The target is a type II toxin-antitoxin system mRNA interferase toxin of the RelE/StbE family, from Roseateles.

Target sequence: MAIRWTRGALRNLQDLLAYIAADNPGRAVTFARELKDKIECLDEFPGLGHAGRMPGTRELVLHANYRVIYRTHAGTVQVLRIQHNAMRPR

Starting nanobody, numbered sequentially rather than by an antibody scheme: QVQLQESGGGLVQAGGSLRLSCAASGHTFSIQVTGWFRQAPGKEREFVGAIIWYNGMASYADSVKDRFTISRDNAKNTVYLEMNNLKPEDTAVYYCAALAILEGYRTRRIRTLYWGQGTQVTVSS

Structure prediction before any mutation:
């Protein structure tokens, strides 16, 4: 399946990486690659995530603090949001 | 290049269980996801389930949910499909597939889906 990024998802990614880059520019680059690699798996395995909170969506855990919200529409995987759980106590 | 070997297929009576294995080997690679697919004669290949290597989370097709379990052994680069309460409609050739990323010398990443050769599962009544 082809993967399509919505404008919102791209903005989520850009904001996330800008936040990291303010403190660690090198880590921002490596983290972007890790997230993209994981999200791009959805082209071959769109069923990887679990049912999302909204009907018709799925969620995939990318990292302890991050998940992607996506859906399958017209034979395409649409990446809707990247959600940061930011500051979740552990 | 990644090589995948399935094992564990065979003949089993309805209600029985089997465990399939998918062992990955080869030159430098990073497996992201390993999945199981099956194909019965005259039918299209269908998704059974998959496991994510970085967190061990698995997802399943509705038809096998609650009967099948996917697990991994990172040390052995092996993924397992435990099939319980087997039904005649589970009869198929089962394939594993692994999505791997190979790092190139110029920071180019090559993402490739590798397939095993398949293992026959036959469920009789």
């Amino acid at each position: 399946m082809a993967i399509r990024w919505t404008r919102g998802a791209l903005r989520n990614l850009q904001d996330l990486l800008a936040y990291i880059a303010a403190d660690n520019p090198g880590r921002a680059v490596t983290f972007a690659r890790e997230l993209k690699d994981k999200i791009e798996c959805l082209d071959e395995f769109p069923g990887l995530g679990h049912a999302g909170r909204m009907p018709g969506t799925r969620e995939l855990v990318l990292h302890a603090n991050y998940r992607v919200i996506y859906r399958t529409h017209a034979g395409t995987v649409q990446v809707l949001r990247i959600q940061h759980n930011a500051m979740r106590p552990r | 290049q990644v090589q995948l070997q399935e094992s564990g297929g065979g003949l089993v009576q309805a209600g029985g269980s089997l465990r399939l294995s998918c062992a990955a080997s080869g030159h430098t690679f990073s497996i992201q996801v390993t999945g199981w697919f099956r194909q019965a004669p005259g039918k299209e290949r269908e998704f059974v389930g998959a496991i994510i290597w970085y967190n061990g989370m698995a997802s399943y097709a509705d038809s096998v949910k609650d009967r099948f379990t996917i697990s991994r052994d990172n040390a052995k680069n092996t993924v397992y499909l435990e099939m319980n309460n087997l039904k005649p409609e589970d009869t198929a050739v089962y394939y594993c597939a692994a999505l791997a990323i190979l790092e190139g010398y110029r920071t180019r990443r090559i993402r490739t889906l590798y397939w095993g050769q398949g293992t026959q599962v036959t469920v009789s009544s």

All structures and binding effects described here are inferred by computation, not observed in experiments.

The first trial makes M57→R in the nanobody's CDR2, where the methionine rests against target V61. The variant is much less likely to bind, by the model. It has no reliable pose, but a charged group plausibly suits this nonpolar contact poorly.

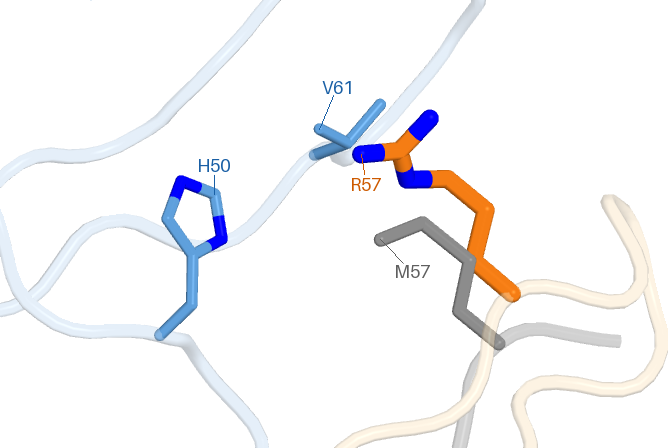
M57→R near target H50 and V61, with the old side chain gray, the new one orange and target residues blue. In every panel, a dashed line is a polar contact in that particular model; the text follows the consensus of the predictions, so the two can differ.

Trial 2 combines G35→L/L99→W/E103→D. G35 in CDR1 grazes target F45, while in CDR3 L99 packs against target C41 and F45, and E103 forms a salt bridge with target R33. The modelled interface deteriorates sharply, leaving no trustworthy pose. Two larger side chains may crowd F45, although the three effects cannot be separated.

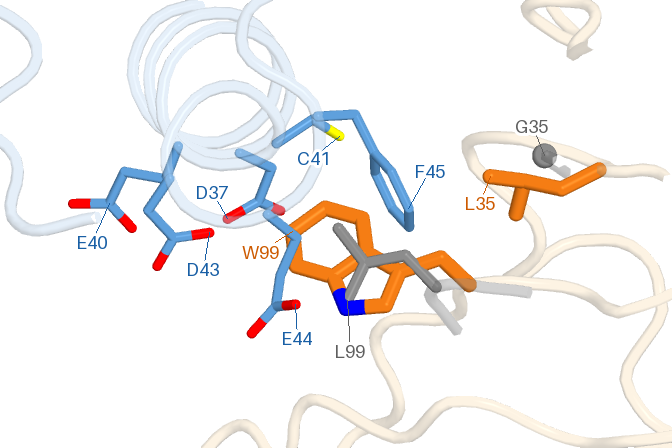
L99→W and G35→L with target D37, E40, C41, D43, E44 and F45.

Q32→L, in trial 3, replaces a CDR1 glutamine that lies against target C41. Predicted affinity is about unchanged. Leucine keeps the contact, so the amide seems dispensable. Binder E103 loses its salt bridge and R111 its contacts with target E40, at no evident net cost, and the starting design remains the parent.

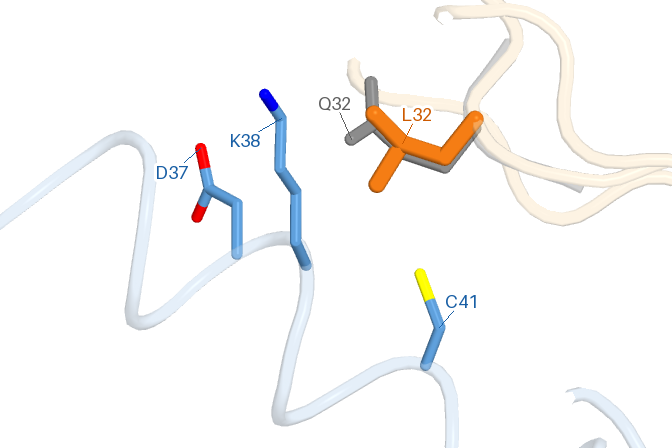
Q32→L beside target D37, K38 and C41.

Trial 4 is Y54→F/A97→R. Y54 in CDR2 packs on target K38 and L62 and hydrogen-bonds to the backbone of V61, while A97 in CDR3 just reaches target F45. The modelled interaction gets much weaker. Phenylalanine keeps the packing but lacks the hydroxyl for that bond. R97 pairs with target E44 and presses on F45, which binder L113 no longer contacts. Either the missing bond or the added bulk could be responsible.

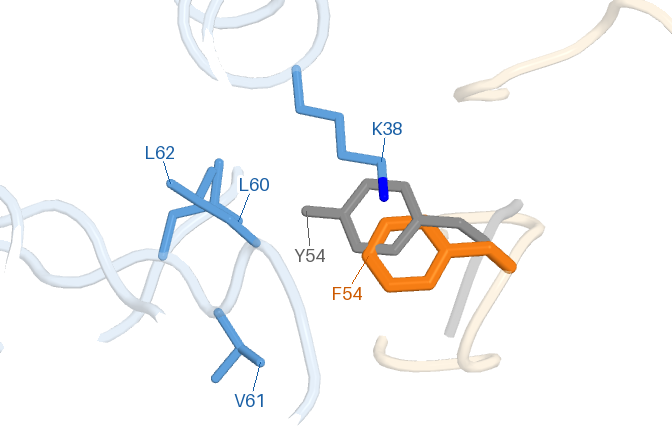
Y54→F among target K38, L60, V61 and L62.

Trial 5 brings I52→A/N55→Q/L99→Y. In CDR2, I52 packs on target L48 and N55 brushes target V61, while L99 covers target C41 and F45. The set is expected to reduce affinity greatly. A52 hardly reaches L48, Q55 remains marginal, and Y99 adds a contact with target E44. The pose shifts and binder Q32, M57 and E103 lose contacts, perhaps because one spot is underfilled and another overfilled.

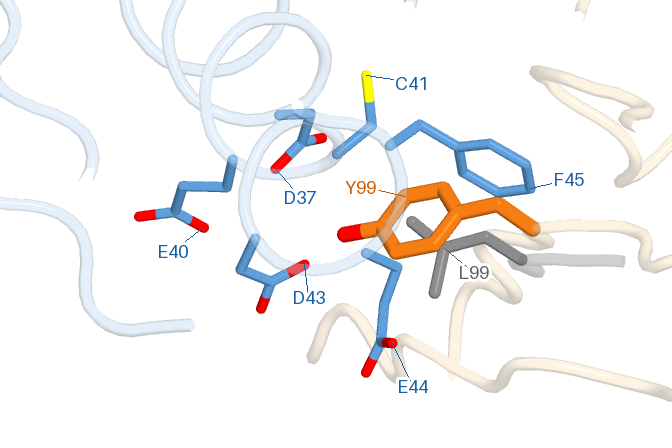
L99→Y with target D37, E40, C41, D43, E44 and F45.

In trial 6, Y54→R/L99→Y replaces the tyrosine bonded to target V61 and the leucine on target C41 and F45. By the model, binding becomes far less likely. R54 finds a salt bridge with target E34, but gives up the packing and backbone bond and sits near the like-charged K38. Y99 again extends to target E44. Every variant with an aromatic at 99 fares badly, suggesting limited room, though none tests it alone.

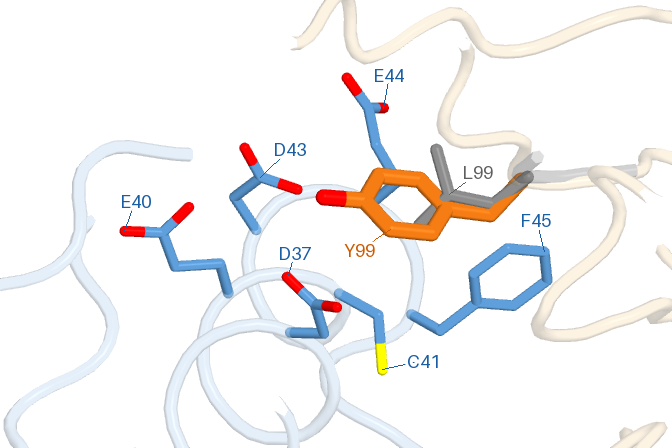
L99→Y shown against target D37, E40, C41, D43, E44 and F45.

Trial 7 makes L113→N in CDR3, where the leucine lies across target E44 and F45. The modelled interface deteriorates severely, and no dependable pose emerges. Asparagine is similar in size but polar, so nonpolar cover for F45 probably matters here.

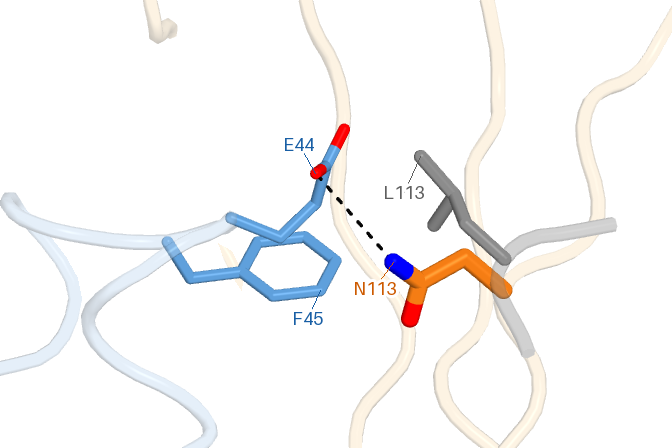
L113→N next to target E44 and F45.

V33→A, in trial 8, shortens a CDR1 valine that touches target C41, F45 and L48. The modelled interaction weakens. Alanine reaches only F45, while binder A50 loses its contact with that ring and E103 its salt bridge. The valine's two methyl groups apparently fill the space between the three nonpolar target residues.

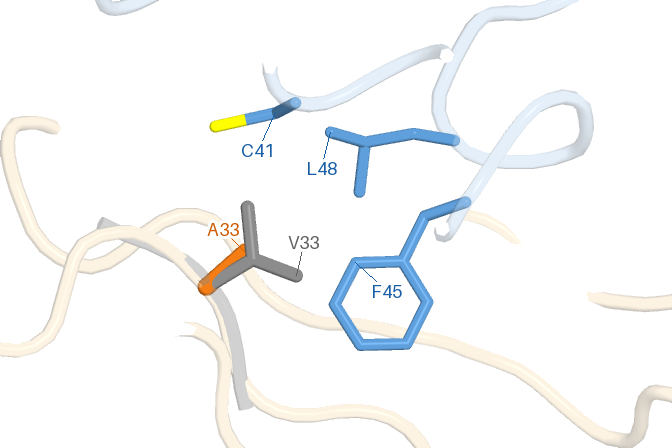
V33→A facing target C41, F45 and L48.

Trial 9 combines Q32→L/Y54→W/N55→D. Q32 contacts target C41, Y54 lies on target K38 and L62 while bonding to V61, and N55 skims V61. This variant is more likely to bind, by the model, and becomes the parent. W54 keeps the backbone bond, presumably through its indole NH, and packs on K38 and L60. L32 stays on C41 and D55 remains peripheral. The gain comes despite losing binder M57's packing, E103's salt bridge and R111's bond to the backbone of target E40. Since Q32→L was neutral alone, the tryptophan is a plausible source, but it is not isolated.

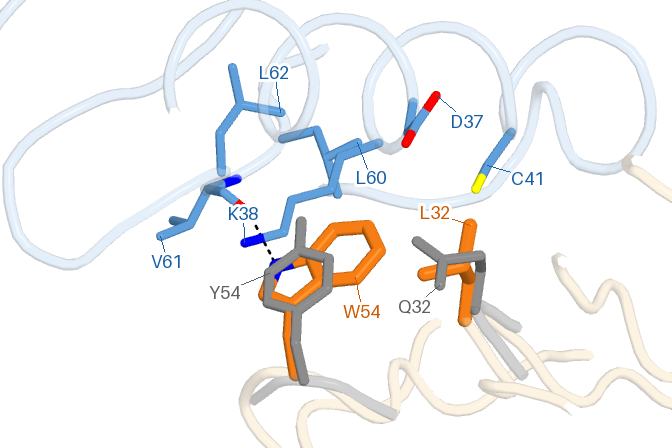
Y54→W and Q32→L with target D37, K38, C41, L60, V61 and L62.

Trial 10 tries V33→I/A50→G/A97→G. V33 sits among target C41, F45 and L48, A50 in CDR2 packs on F45, and A97 lies at that ring's edge. The mutations are expected to reduce affinity. I33 keeps all of the valine's partners and G97 remains marginal, but G50 leaves F45 and only grazes L48. Lost packing, more flexible glycines or the larger isoleucine could each contribute.

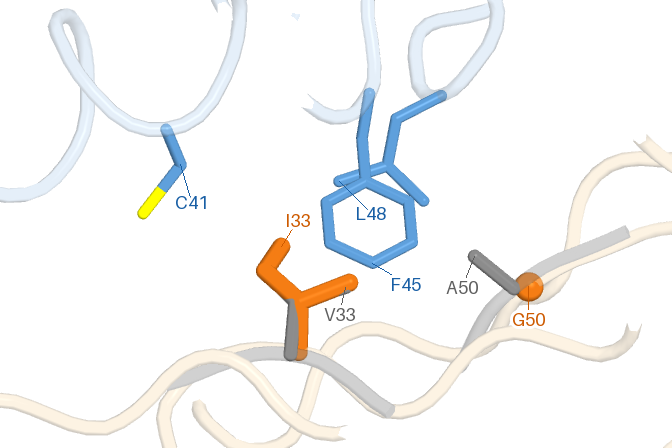
V33→I and A50→G around target C41, F45 and L48.

Trial 11, S30→G/E103→R, changes a CDR1 and a CDR3 residue, neither of which steadily touches the target in this parent. The modelled interface improves, and both mutations are carried forward. Neither new residue makes a lasting contact, although binder R111 regains its bond to the backbone of target E40. The contacts do little to explain the gain, which may come from loop conformation or overall charge.

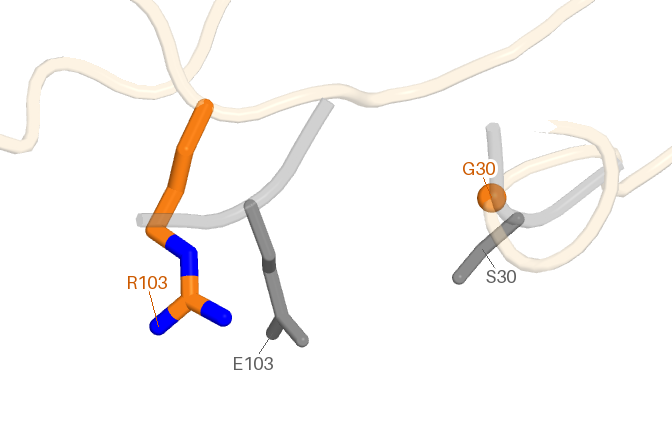
E103→R and S30→G, with no target residue close enough to draw.

In trial 12, L32→Y/V33→I enlarges two CDR1 neighbours, the leucine now on target D37 and C41 and the valine on C41, F45 and L48. The modelled interaction gets weaker. Y32 adds target K38 and I33 keeps the same partners. Binder R103 reaches target R33 and D37 as binder R109 leaves R33, and framework F47 meets target G47. The extra contacts evidently do not help. Isoleucine at 33 features in two setbacks, hinting at a tight fit without proving it.

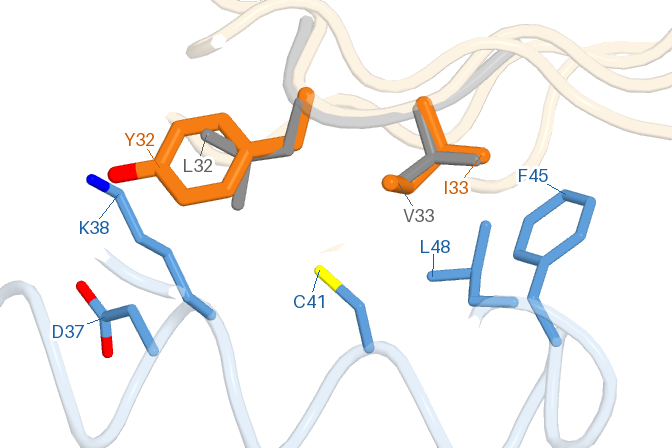
V33→I and L32→Y with target D37, K38, C41, F45 and L48.

Trial 13 makes I52→T alone, at the CDR2 position that packs on target L48. This is expected to enhance affinity, and the variant becomes the parent. Threonine still packs on L48, while binder F47 gains contact with target G47 and S59 hydrogen-bonds to the backbone of target G49. A smaller branched side chain may let this loop settle closer while retaining the contact that alanine nearly lost.

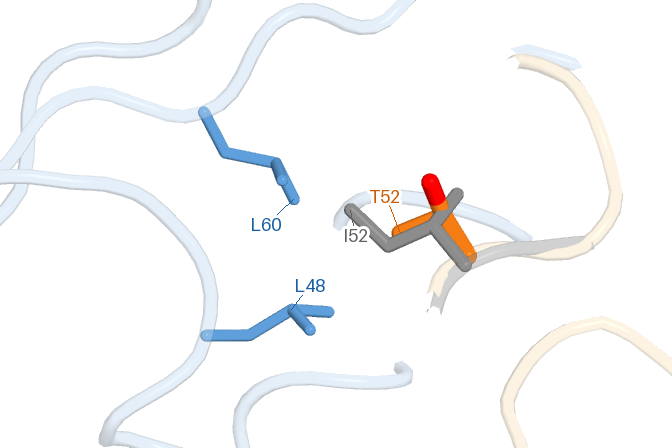
I52→T beside target L48 and L60.

Trial 14 is L32→F/G35→S/R111→I. L32 lies on target D37 and C41, and G35 is just within reach of target F45. R111 in CDR3 bonds to the backbone of target E40 and forms a salt bridge with D43. The model finds binding much less likely and offers no credible pose. Isoleucine cannot make either polar interaction, but added bulk at 32 or 35 could be equally damaging.

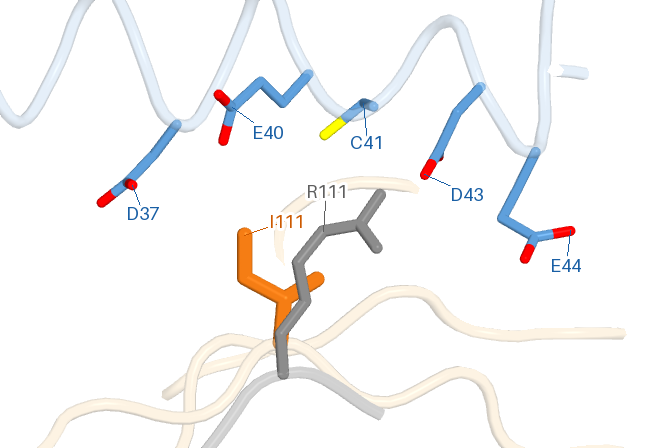
R111→I, laid onto the earlier design's pose, with target D37, E40, C41, D43 and E44.

Trial 15 replaces two CDR3 arginines with R109→H/R111→Q. R109 pairs with target D37 and packs against the like-charged R33, while R111 engages target E40 and D43. The modelled interaction holds about steady, and the parent stays. H109 packs on R33 and D37 and hydrogen-bonds to the latter. Q111 bonds to the D37 backbone and packs on E40, and binder L99 regains target F45. Hydrogen bonds, perhaps helped by reduced repulsion, seem able to replace the salt bridges.

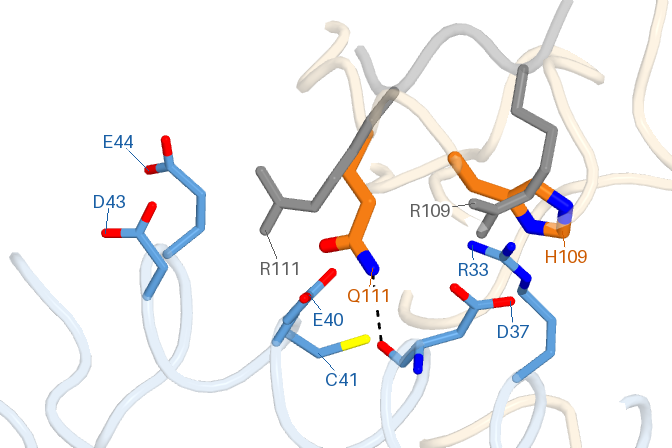
R111→Q and R109→H with target R33, D37, E40, C41, D43 and E44.

L113→P, in trial 16, changes the leucine spanning target E44 and F45. The modelled interface deteriorates. Proline retains E44 but loses F45, even though binder L99 picks up that ring. As with asparagine, the likely cost is the leucine's nonpolar cover, and proline may also constrain the backbone.

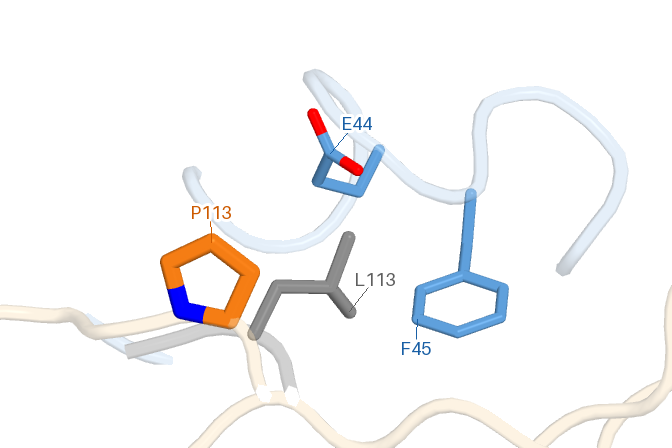
L113→P alongside target E44 and F45.

Trial 17 pairs L99→G/R109→Y, replacing the leucine on target C41 and the arginine on target R33 and D37. The pair is expected to reduce affinity. G99 only grazes target F45, Y109 makes no steady contact, and binder A50 comes off F45. Both positions give up interactions without replacement, so either may account for the decline.

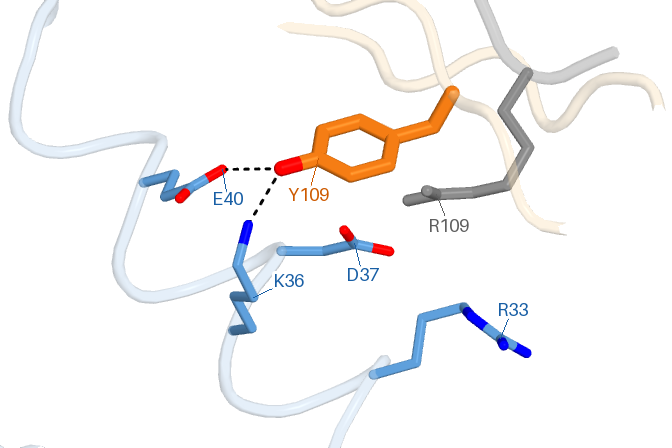
R109→Y near target R33, K36, D37 and E40.

The best design overall is that of trial 13, carrying S30→G/Q32→L/I52→T/Y54→W/N55→D/E103→R. It has a confidently modelled interface and is far more likely to bind than the starting nanobody, by the model.

Final sequence: QVQLQESGGGLVQAGGSLRLSCAASGHTFGILVTGWFRQAPGKEREFVGAITWWDGMASYADSVKDRFTISRDNAKNTVYLEMNNLKPEDTAVYYCAALAILRGYRTRRIRTLYWGQGTQVTVSS

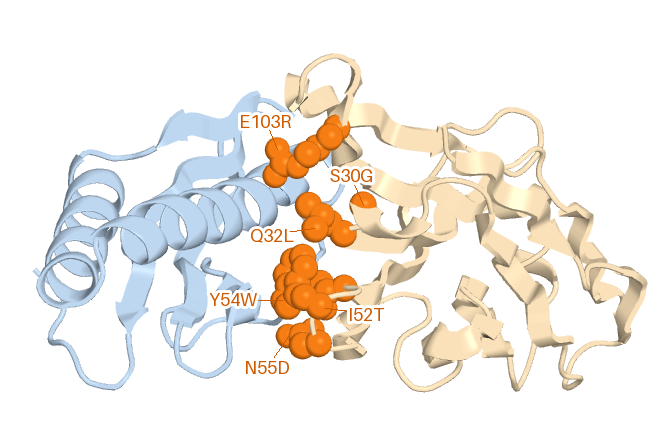
The final complex, with the target pale blue, the binder pale orange and side chains that differ from the start as orange spheres.

For this target, the predictions favor closely fitted nonpolar cover over C41, F45 and L48, supplied by binder L32, V33, F37, A50, L99 and L113. Valine at 33 and leucine at 113 have the clearest support. Threonine is preferred to isoleucine at 52, with binder F47 and S59 meeting the target's G47–G49 loop. At 54, they favor an aromatic that can pack on target K38 and hydrogen-bond to the V61 backbone. Binder I101 rests on target D37, and positions 109 and 111 suit polar side chains that engage D37, E40 or D43, without necessarily being charged.

The predictions argue against arginine at 57, alanine at 33, and asparagine or proline at 113. More tentatively, because these were only tested in combination, they disfavor aromatics at 32 or 99, larger residues at 35, and glycine at 50 or 99.